User: What surface does this nanobody cover on MJ1408, an uncharacterized protein from Methanocaldococcus jannaschii?

Target sequence: MSREANPFKKMPTILMPDELMAKALRRGEKVANEMRQKELPWLLKARFVEEHKVRTIASVVADNLQKVIDKTPPVRKLPKFYQEMVEVLVGIDDFKKSMGAFKWASELVRKLGNEYARKIRKARTPQQAGKLRKEFVGRVKSILEQIHPEMAFVAVAREKLKDLPTFKDLPTVVIAGYPNVGKSTLLKKLTGADVEINSYPFTTKGINVGYIGEIQMVDTPGLLDRPLYERNDIELQAILALNYLANLILFIIDASEFCGYTIEEQINLLKEIKDLFKAPIVVAINKIDLVDEERVKEIEEKLKEVGIEEILKISADKDIGLDELKERLKKIAIKEFLKDKDAENKELEC

Starting nanobody: QVQLVESGGGLVQAGGSLRLSCAASGFTFSRYEMAWFRRAPGKEREFVAAISWEGGDTFYTDSVKGRFTISRDHAKNTVSLQMNSLRPEDTAVYYCAAEIGWTPDEYLPTSYYDYWGQGTRVTVSA

A model of the two together, with the target as the first chain:
């Protein structure tokens, strides 16, 4: 089963006014040269050449702008994750306004092309036909400059959006916890395959995606591995878009504190995630092979005090408790995924 | 003035390798999609491979997938085609082509490209 691509990956590059005009003029001159080869009376040839030049230029410009519209998904029809990412990274209203400007310009250029082609067919001299074509070209240049800000905006938006992660519509577990608590080792052990790295805003490490059967596992280095209060509002909003993805959060605690963070620091991060995410949380106490049972019990009691009911005790390195963890994650993630699907269906019925 | 100049063609035995190169000048190289086409004797030009303006995305015709690799070098303004496991049916004149812009996940007909090289001949003997 192939993965679905990010809906923005198919957007073409956005040409700037001078680039698009230059391309259109090259194609217009190519057609003009072909038309000059026809054996026609002098005035009819001039009309024919200039008419086809105008129609070609109009077509190249209008079709280029229309292709951008056609290859850009309507934001409001996207899954909520992608809608939120568009709002955070570029702004939905400005994006829609800019698509409207492309449509307006495409339609206007096509209209003007038809109008000037008709005028050229009635030209009384070759000089009049050439003047009408030059006037048309000037009008097209003006239209493109008028929408230049929107063209530039969409170019920037494309670069921000084309690298958004691709997720399957599957029960999803998002893994959280400080660096070096064992998240990557655990992901590899649970999924058994090489993980796929995907880009995500505000982290250079990307995110890691793996699978346990039909359960999508997402490791979030650089996202849910440090205090969320340290993030600015835009960064936090991008991180919280994961709410539209996560059916379950798996939080990893390093019982040994060899990760470099105290249990209290790790629990404080857990509390921030619990407060900001709607998905239920399972906590795995990792590295239990490095501490005694009394210490694990102490950690477990602290977790219960903060409202965590699903606690597992594991060692990723020693393969302790991983089968039970895997079965628990599947059960909860599938349950929550089906609940979310039922809720979506009831919304559509309203 | 835009120029595309291919090099690296020649005679090679079946199973061998060649590396074609195309030097580009006269435009902002980083804004252009680059492609290789080929024309076997008695046939029309056919698409071989294309590479995105940043070099991150590539497309190949089915008959060359796994054997040919397209790459580009922005510092040298060149695009290359590494051809491995060559077959007699790969015998053709190979053309470098360029056009401004990028359309992801598509290979395009010859009419899409305004700029073409003169071609370099590749002959693969049995």
């Amino acid at each position: 089963m192939s993965r679905e691509a990010n809906p923005f990956k198919k957007m073409p590059t956005i040409l700037m006014p001078d680039e698009l005009m230059a391309k259109a003029l090259r194609r217009g001159e190519k057609v003009a040269n072909e038309m000059r080869q026809k054996e026609l009376p002098w005035l009819l040839k001039a009309r024919f050449v200039e008419e086809h030049k105008v129609r070609t230029i109009a077509s190249v410009v209008a079709d280029n702008l229309q292709k951008v519209i056609d290859k850009t998904p309507p934001v409001r029809k996207l899954p909520k994750f992608y809608q939120e990412m568009v709002e955070v990274l570029v702004g939905i209203d400005d994006f829609k306004k800019s698509m409207g400007a492309f449509k307006w310009a495409s339609e206007l250029v096509r209209k003007l092309g038809n109008e000037y082609a008709r005028k050229i067919r009635k030209a009384r001299t070759p000089q009049q036909a050439g003047k009408l074509r030059k006037e048309f070209v000037g009008r097209v240049k003006s239209i493109l400059e008028q929408i230049h800000p929107e063209m530039a905006f969409v170019a920037v938006a494309r670069e921000k959006l084309k690298d958004l992660p691709t997720f399957k519509d599957l029960p999803t577990v998002v893994i959280a916890g400080y660096p070096n608590v064992g998240k990557s080792t655990l992901l590899k052990k649970l999924t058994g395959a090489d993980v796929e790295i995907n880009s995500y805003p505000f982290t250079t490490k990307g995110i890691n995606v793996g699978y346990i059967g039909e359960i999508q596992m997402v490791d979030t280095p650089g996202l849910l591995d440090r205090p969320l209060y340290e993030r600015n509002d835009i960064e936090l909003q991008a991180i919280l878009a994961l709410n539209y993805l996560a059916n379950l959060i798996l939080f990893i605690i390093d019982a040994s504190e060899f990760c470099g963070y105290t249990i209290e620091e790790q629990i404080n991060l857990l509390k921030e995630i619990k407060d900001l995410f709607k998905a239920p949380i399972v906590v795995a106490i990792n590295k239990i092979d490095l501490v005694d049972e009394e210490r694990v019990k102490e950690i477990e009691e602290k977790l219960k005090e903060v409202g965590i009911e699903e606690i597992l005790k594991i060692s990723a390195d020693k393969d302790i408790g991983l089968d039970e963890l895997k079965e628990r994650l599947k059960k909860i993630a599938i349950k929550e995924f089906l609940k979310d699907k039922d809720a979506e269906n009831k919304e559509l019925e309203c | 003035q835009v120029q595309l100049v291919e090099s690296g063609g020649g005679l090679v035995q079946a199973g061998g390798s060649l590396r074609l190169s195309c030097a580009a000048s006269g435009f902002t190289f980083s804004r252009y999609e680059m492609a290789w086409f080929r024309r076997a004797p008695g046939k029309e030009r056919e698409f071989v491979a294309a590479i995105s303006w940043e070099g991150g995305d590539t497309f190949y015709t089915d008959s060359v997938k796994g054997r040919f690799t397209i790459s580009r070098d922005h510092a040298k303004n060149t695009v290359s085609l590494q051809m491995n496991s060559l077959r007699p049916e790969d015998t053709a004149v190979y053309y470098c082509a360029a056009e401004i812009g990028w359309t992801p996940d598509e290979y395009l007909p010859t009419s899409y490209y305004d700029y073409w090289g003169q071609g370099t001949r590749v002959t693969v003997s049995a």

Model: It covers a mostly positive patch: the target's loop from Lys9 to Met16, the helix carrying Glu19, Lys23, Arg26 and Arg27, and nearby helical residues such as Lys67 and Lys71. The nanobody's CDR3 loop makes most of the contacts. Numbering is sequential along each chain, with no antibody scheme. The structures and binding effects described here, however believable, are computed and not measured.

User: What does Y112F do in CDR3?

Model: Predicted affinity falls. Binder residue 112 hydrogen-bonds through its backbone to target Arg27, so the bond survives removal of the hydroxyl, and Phe112 also rests against that arginine. Elsewhere, binder Arg31 loses its hydrogen bond to the target's Ile14 backbone, and binder Glu99 its salt bridge to Arg26, which may explain the loss. The starting design remains the current lead.

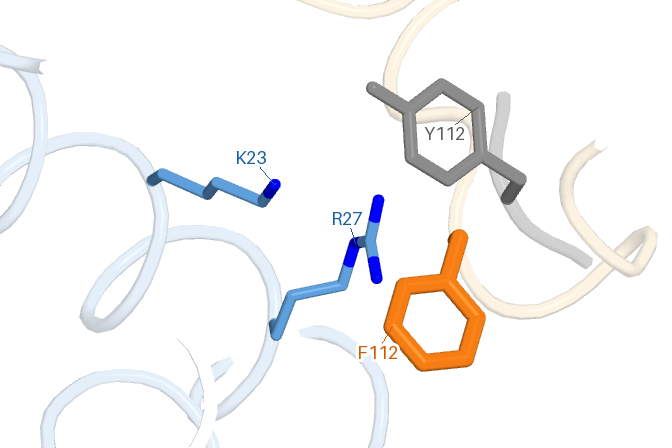
Y112F is shown near target Lys23 and Arg27, with the old side chain gray, the new one orange and target residues blue. In every panel, a dashed line is a polar contact in that particular model; a bond that most other predictions lack is treated as absent in the text.

User: And T103E, in the same loop?

Model: Predicted affinity is about level, so the replacement is not kept. Binder Thr103 lies against target Lys67, and glutamate adds a salt bridge to that contact. However, binder Pro104 and Asp105 let go of target Lys10, so one charge pair may simply be traded for another.

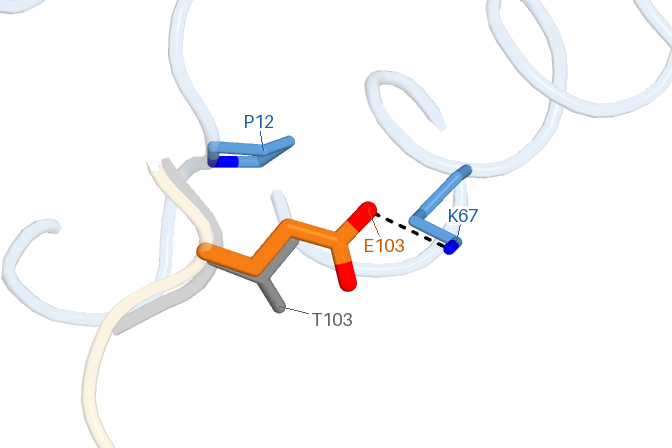
T103E is shown with target Pro12 and Lys67.

User: What about its neighbor, W102N?

Model: This brings a large predicted loss and is dropped. Binder Trp102 uses its backbone to hydrogen-bond with target Thr13, whereas the mutant cannot be placed reliably on the target. Asparagine has the same backbone groups, so the bulky ring may be what holds this stretch of CDR3 in position.

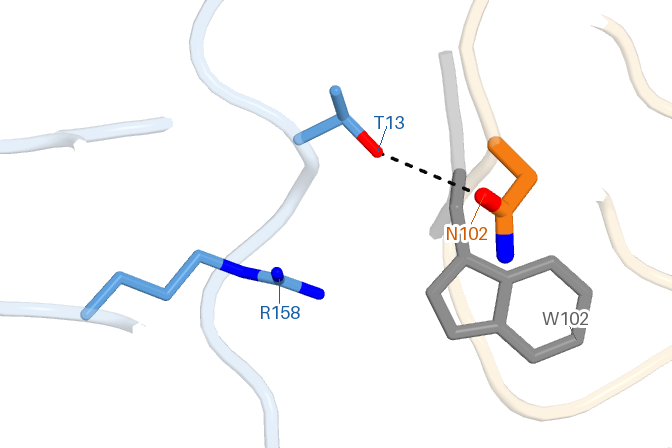
W102N appears with target Thr13 and Arg158.

User: How does G55S in CDR2 fare?

Model: It is superior by the score and becomes the current lead. Neither glycine nor serine makes a lasting target contact here. Binder Glu54 is no longer close to target Glu159, so relief of charge repulsion is a possible reason.

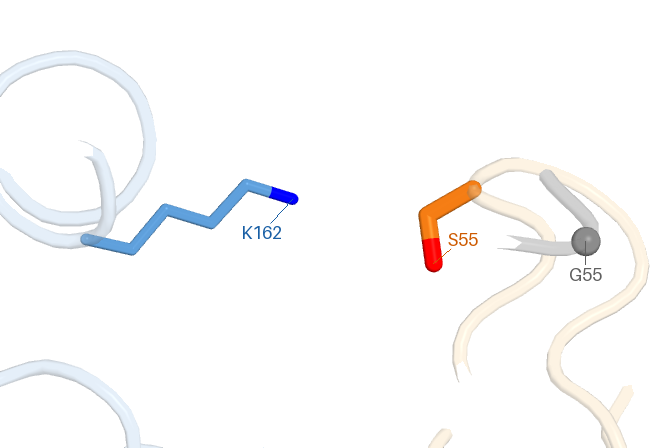
G55S is shown near target Lys162, with the old binder laid onto the new pose.

User: What if A98R, P109H and Y112F are combined in CDR3?

Model: Predicted affinity hardly moves, and the G55S design stays. Unlike alanine, binder Arg98 comes near target Arg26, a like charge. Residue 109 has no stable contact either way, and Phe112 keeps the backbone bond to target Arg27. Binder Glu54 and Glu99 gain salt bridges to target Arg158 and Lys23, respectively, while contacts with target Met11, Lys67 and Lys71 are lost. These shifts may cancel.

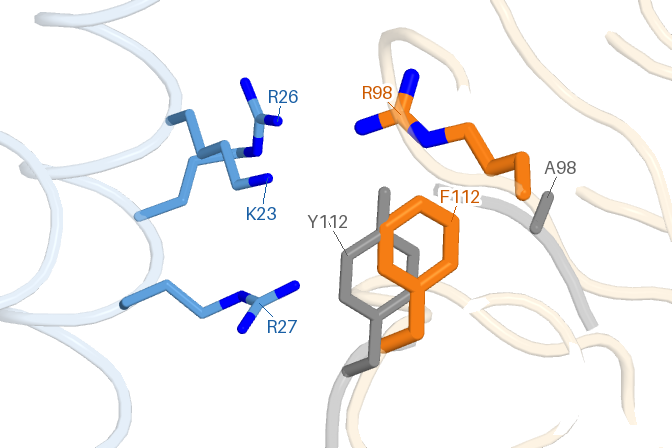
Y112F and A98R are drawn with target Lys23, Arg26 and Arg27.

User: And I100F with P109H and Y112F?

Model: The mutant roughly ties with the current lead by the score and is set aside. In the current lead, CDR3's Ile100 nestles against target Leu15, Glu19 and Lys23; the flat phenylalanine ring retains only Leu15 and Glu19. Binder His109 still has no regular partner, and Phe112 keeps its backbone bond. In this combination, a larger hydrophobic side chain shows no advantage.

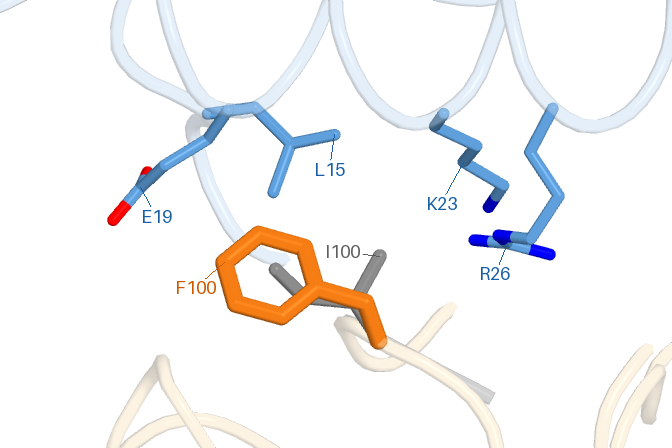
I100F is shown with target Leu15, Glu19, Lys23 and Arg26.

User: What comes of S55G, I100L and P109H together?

Model: Predicted affinity rises, making this the current lead. Binder Leu100 touches target Leu15 and Glu19 but not Lys23, while residues 55 and 109 have no persistent contacts before or after. Binder Trp53 gains packing and a hydrogen bond with target Thr13, which may outweigh contacts lost at Met11, Lys67 and Lys71. No single replacement can take the credit. Glycine is back at 55, and binder Glu54 is again near target Glu159, so separating those charges is not essential.

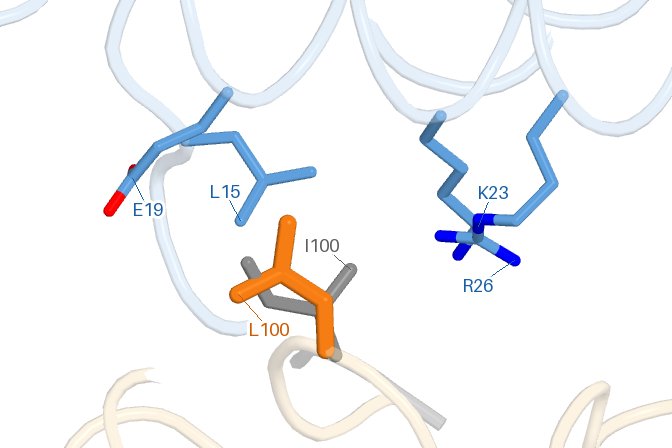
I100L appears with target Leu15, Glu19, Lys23 and Arg26.

User: How about L100R and Y115K, both in CDR3?

Model: Predicted affinity falls sharply, and neither is kept. Binder Leu100 sits against target Leu15 and Glu19, and binder Tyr115 both leans on and hydrogen-bonds to target Arg26. The mutant has no trustworthy bound arrangement. Adding positive charges beside a positive helix while giving up that packing is a plausible cause, though the effects cannot be separated.

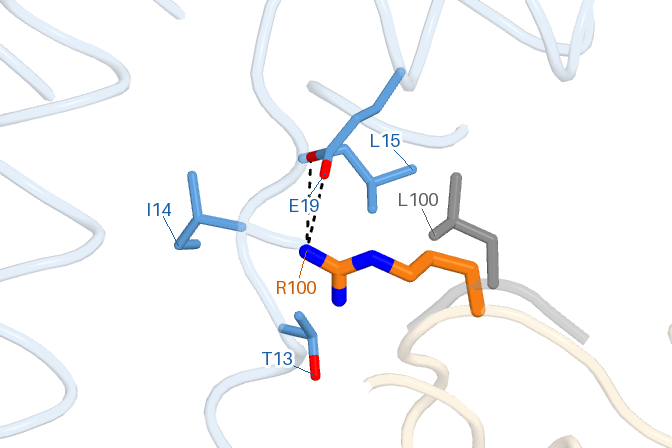
L100R is drawn with target Thr13, Ile14, Leu15 and Glu19.

User: What do E99D and P104E do in that loop?

Model: The pair is far inferior by the score, so the current lead stands. Binder Glu99 forms salt bridges with target Lys23, Arg26 and Arg27, and binder Pro104 fits against target Lys10, Pro12 and Lys71. The mutant's placement is too uncertain to reveal new contacts. The shorter acid, the loss of proline's rigid ring, or both could be responsible.

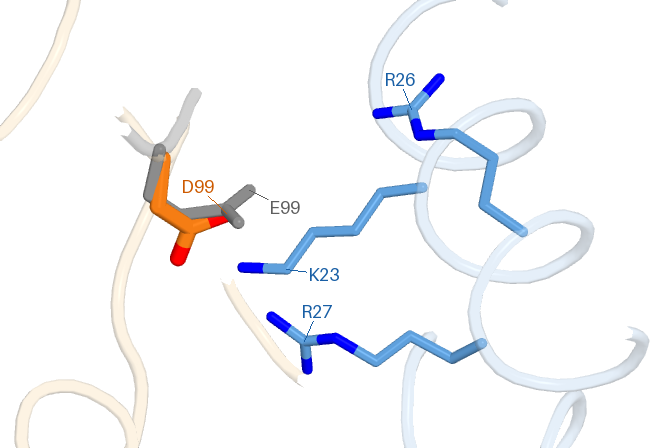
E99D is shown with target Lys23, Arg26 and Arg27.

User: And Y32W in CDR1, together with L100I?

Model: That gives a predicted gain, and the mutant becomes the current lead. Binder Ile100 again reaches target Lys23 as well as Leu15 and Glu19. Neither aromatic residue at 32 holds a target contact. Meanwhile, binder Trp53 releases target Thr13, and binder Glu99 loses its salt bridge to Lys23. Isoleucine's branching may fit the helix better, or tryptophan may support the binder's loops, but the contacts do not settle it.

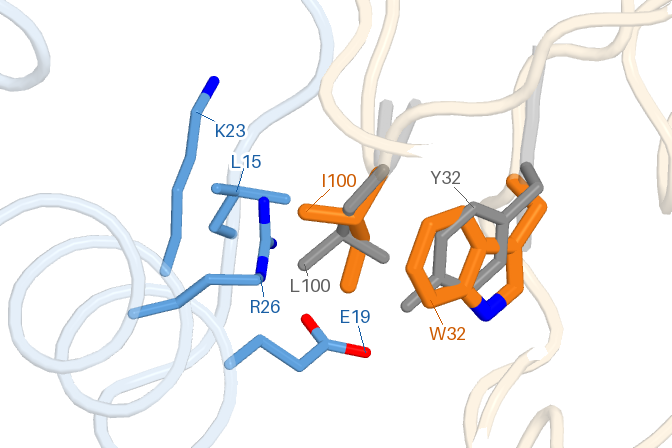
L100I and Y32W appear with target Leu15, Glu19, Lys23 and Arg26.

User: What does E99D do alone?

Model: It causes a large predicted loss, so glutamate stays. Binder Glu99 lies along target Lys23 and pairs with Arg26 and Arg27. Aspartate forms salt bridges with all of them but lacks the packing. Binder Trp102 and Pro104 also lose touch with target Pro12, and Pro104 with Lys71. An acid one carbon shorter may pull CDR3 out of its close fit in order to reach its partners.

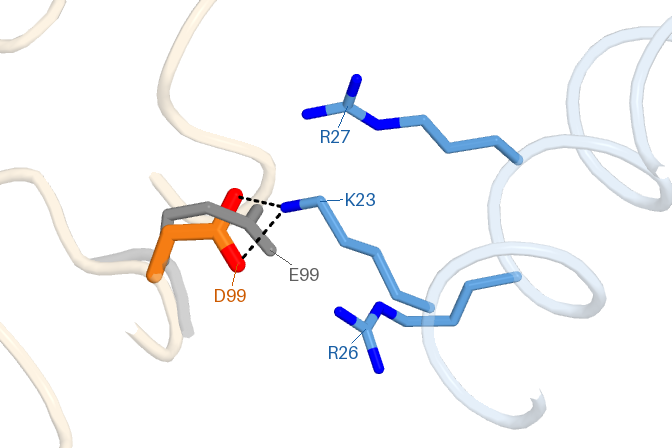
E99D is drawn beside target Lys23, Arg26 and Arg27.

User: How does S52N in CDR2 compare?

Model: Predicted affinity is essentially unchanged, and it is not adopted. Binder Ser52 has no stable contact, and asparagine only grazes target Lys162. Binder Phe29 gains packing against target Asp18 and Ala22, without evident benefit.

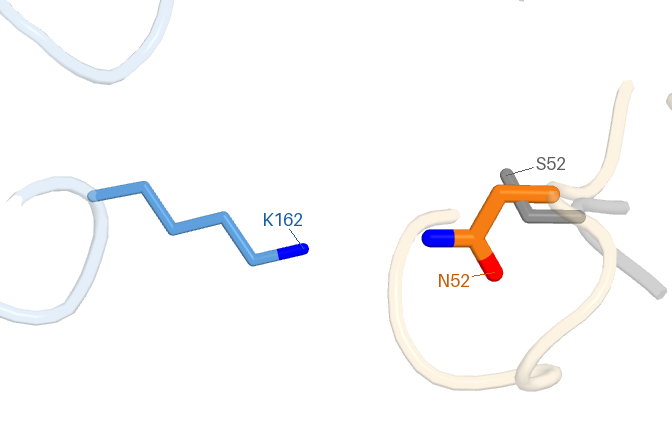
S52N is shown with target Lys162.

User: What about F59Y, also in CDR2?

Model: It is about equal by the score, leaving the current lead in place. Neither ring consistently meets the target. Binder Glu99 and Asp114 gain salt bridges to target Lys23 and Lys30, respectively, while binder Glu106 loses packing against Lys67. Extra charge pairs need not mean a predicted gain.

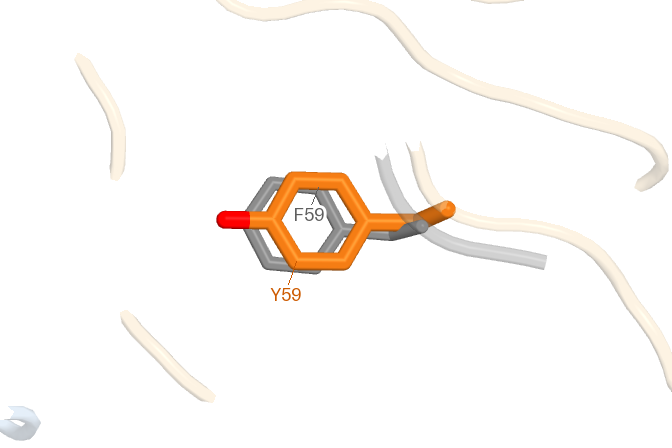
F59Y is shown with no target residue close enough to draw.

User: And F29L in CDR1 with S52N?

Model: There is no clear predicted gain or loss, so neither is carried forward. Binder Phe29 rests on target Glu19, whereas Leu29 makes no lasting contact, nor does residue 52 in either form. The ring's contact appears dispensable here.

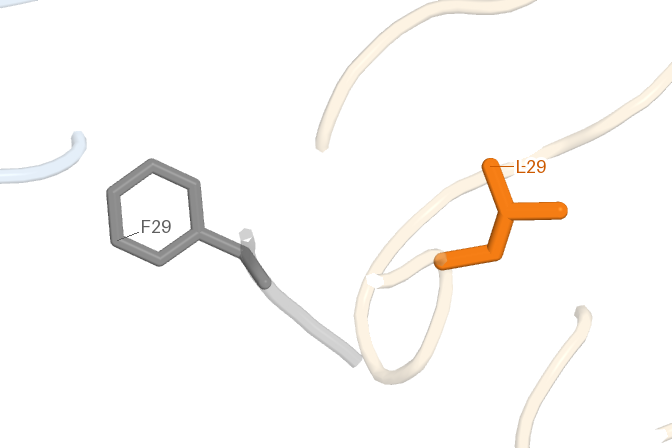
F29L is shown with the old binder laid onto the new pose and no target residue near enough to draw.

User: Which design is best overall, and what does this target want from a binder?

Model: The best design is: QVQLVESGGGLVQAGGSLRLSCAASGFTFSRWEMAWFRRAPGKEREFVAAISWEGGDTFYTDSVKGRFTISRDHAKNTVSLQMNSLRPEDTAVYYCAAEIGWTPDEYLHTSYYDYWGQGTRVTVSA

It is far superior to the start by the score, with a confidently modelled interface. It differs only by Y32W and P109H. Neither residue steadily contacts the target or is tested alone, so an indirect effect on loop shape remains an inference.

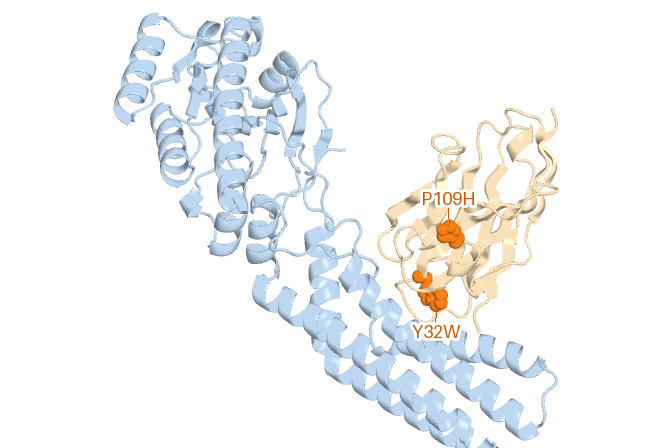
The final complex is shown with the target pale blue, the binder pale orange and the side chains from Y32W and P109H as orange spheres.

The predictions favor an acidic CDR3 facing the positive patch: binder Glu99 and Asp114 against target Arg26 and Arg27, and binder Glu106 against Lys67. Outside CDR3, binder Asp57 pairs with target Lys162, and binder Arg31 with target Glu19.

They also favor close packing. That means a hydrophobic residue such as isoleucine at binder position 100 against target Leu15, and tryptophan at 102, lying on target Lys10 and Pro12 with its backbone bonded to Thr13. Binder Pro104 fits the same target loop and binder Tyr115 meets Arg26, though neither is replaced alone. At binder position 112, tyrosine is preferred to phenylalanine as a single change.

The predictions argue most strongly against shortening binder Glu99, swapping Trp102 for a small polar residue such as asparagine, or placing positive charges at 100 and 115 together.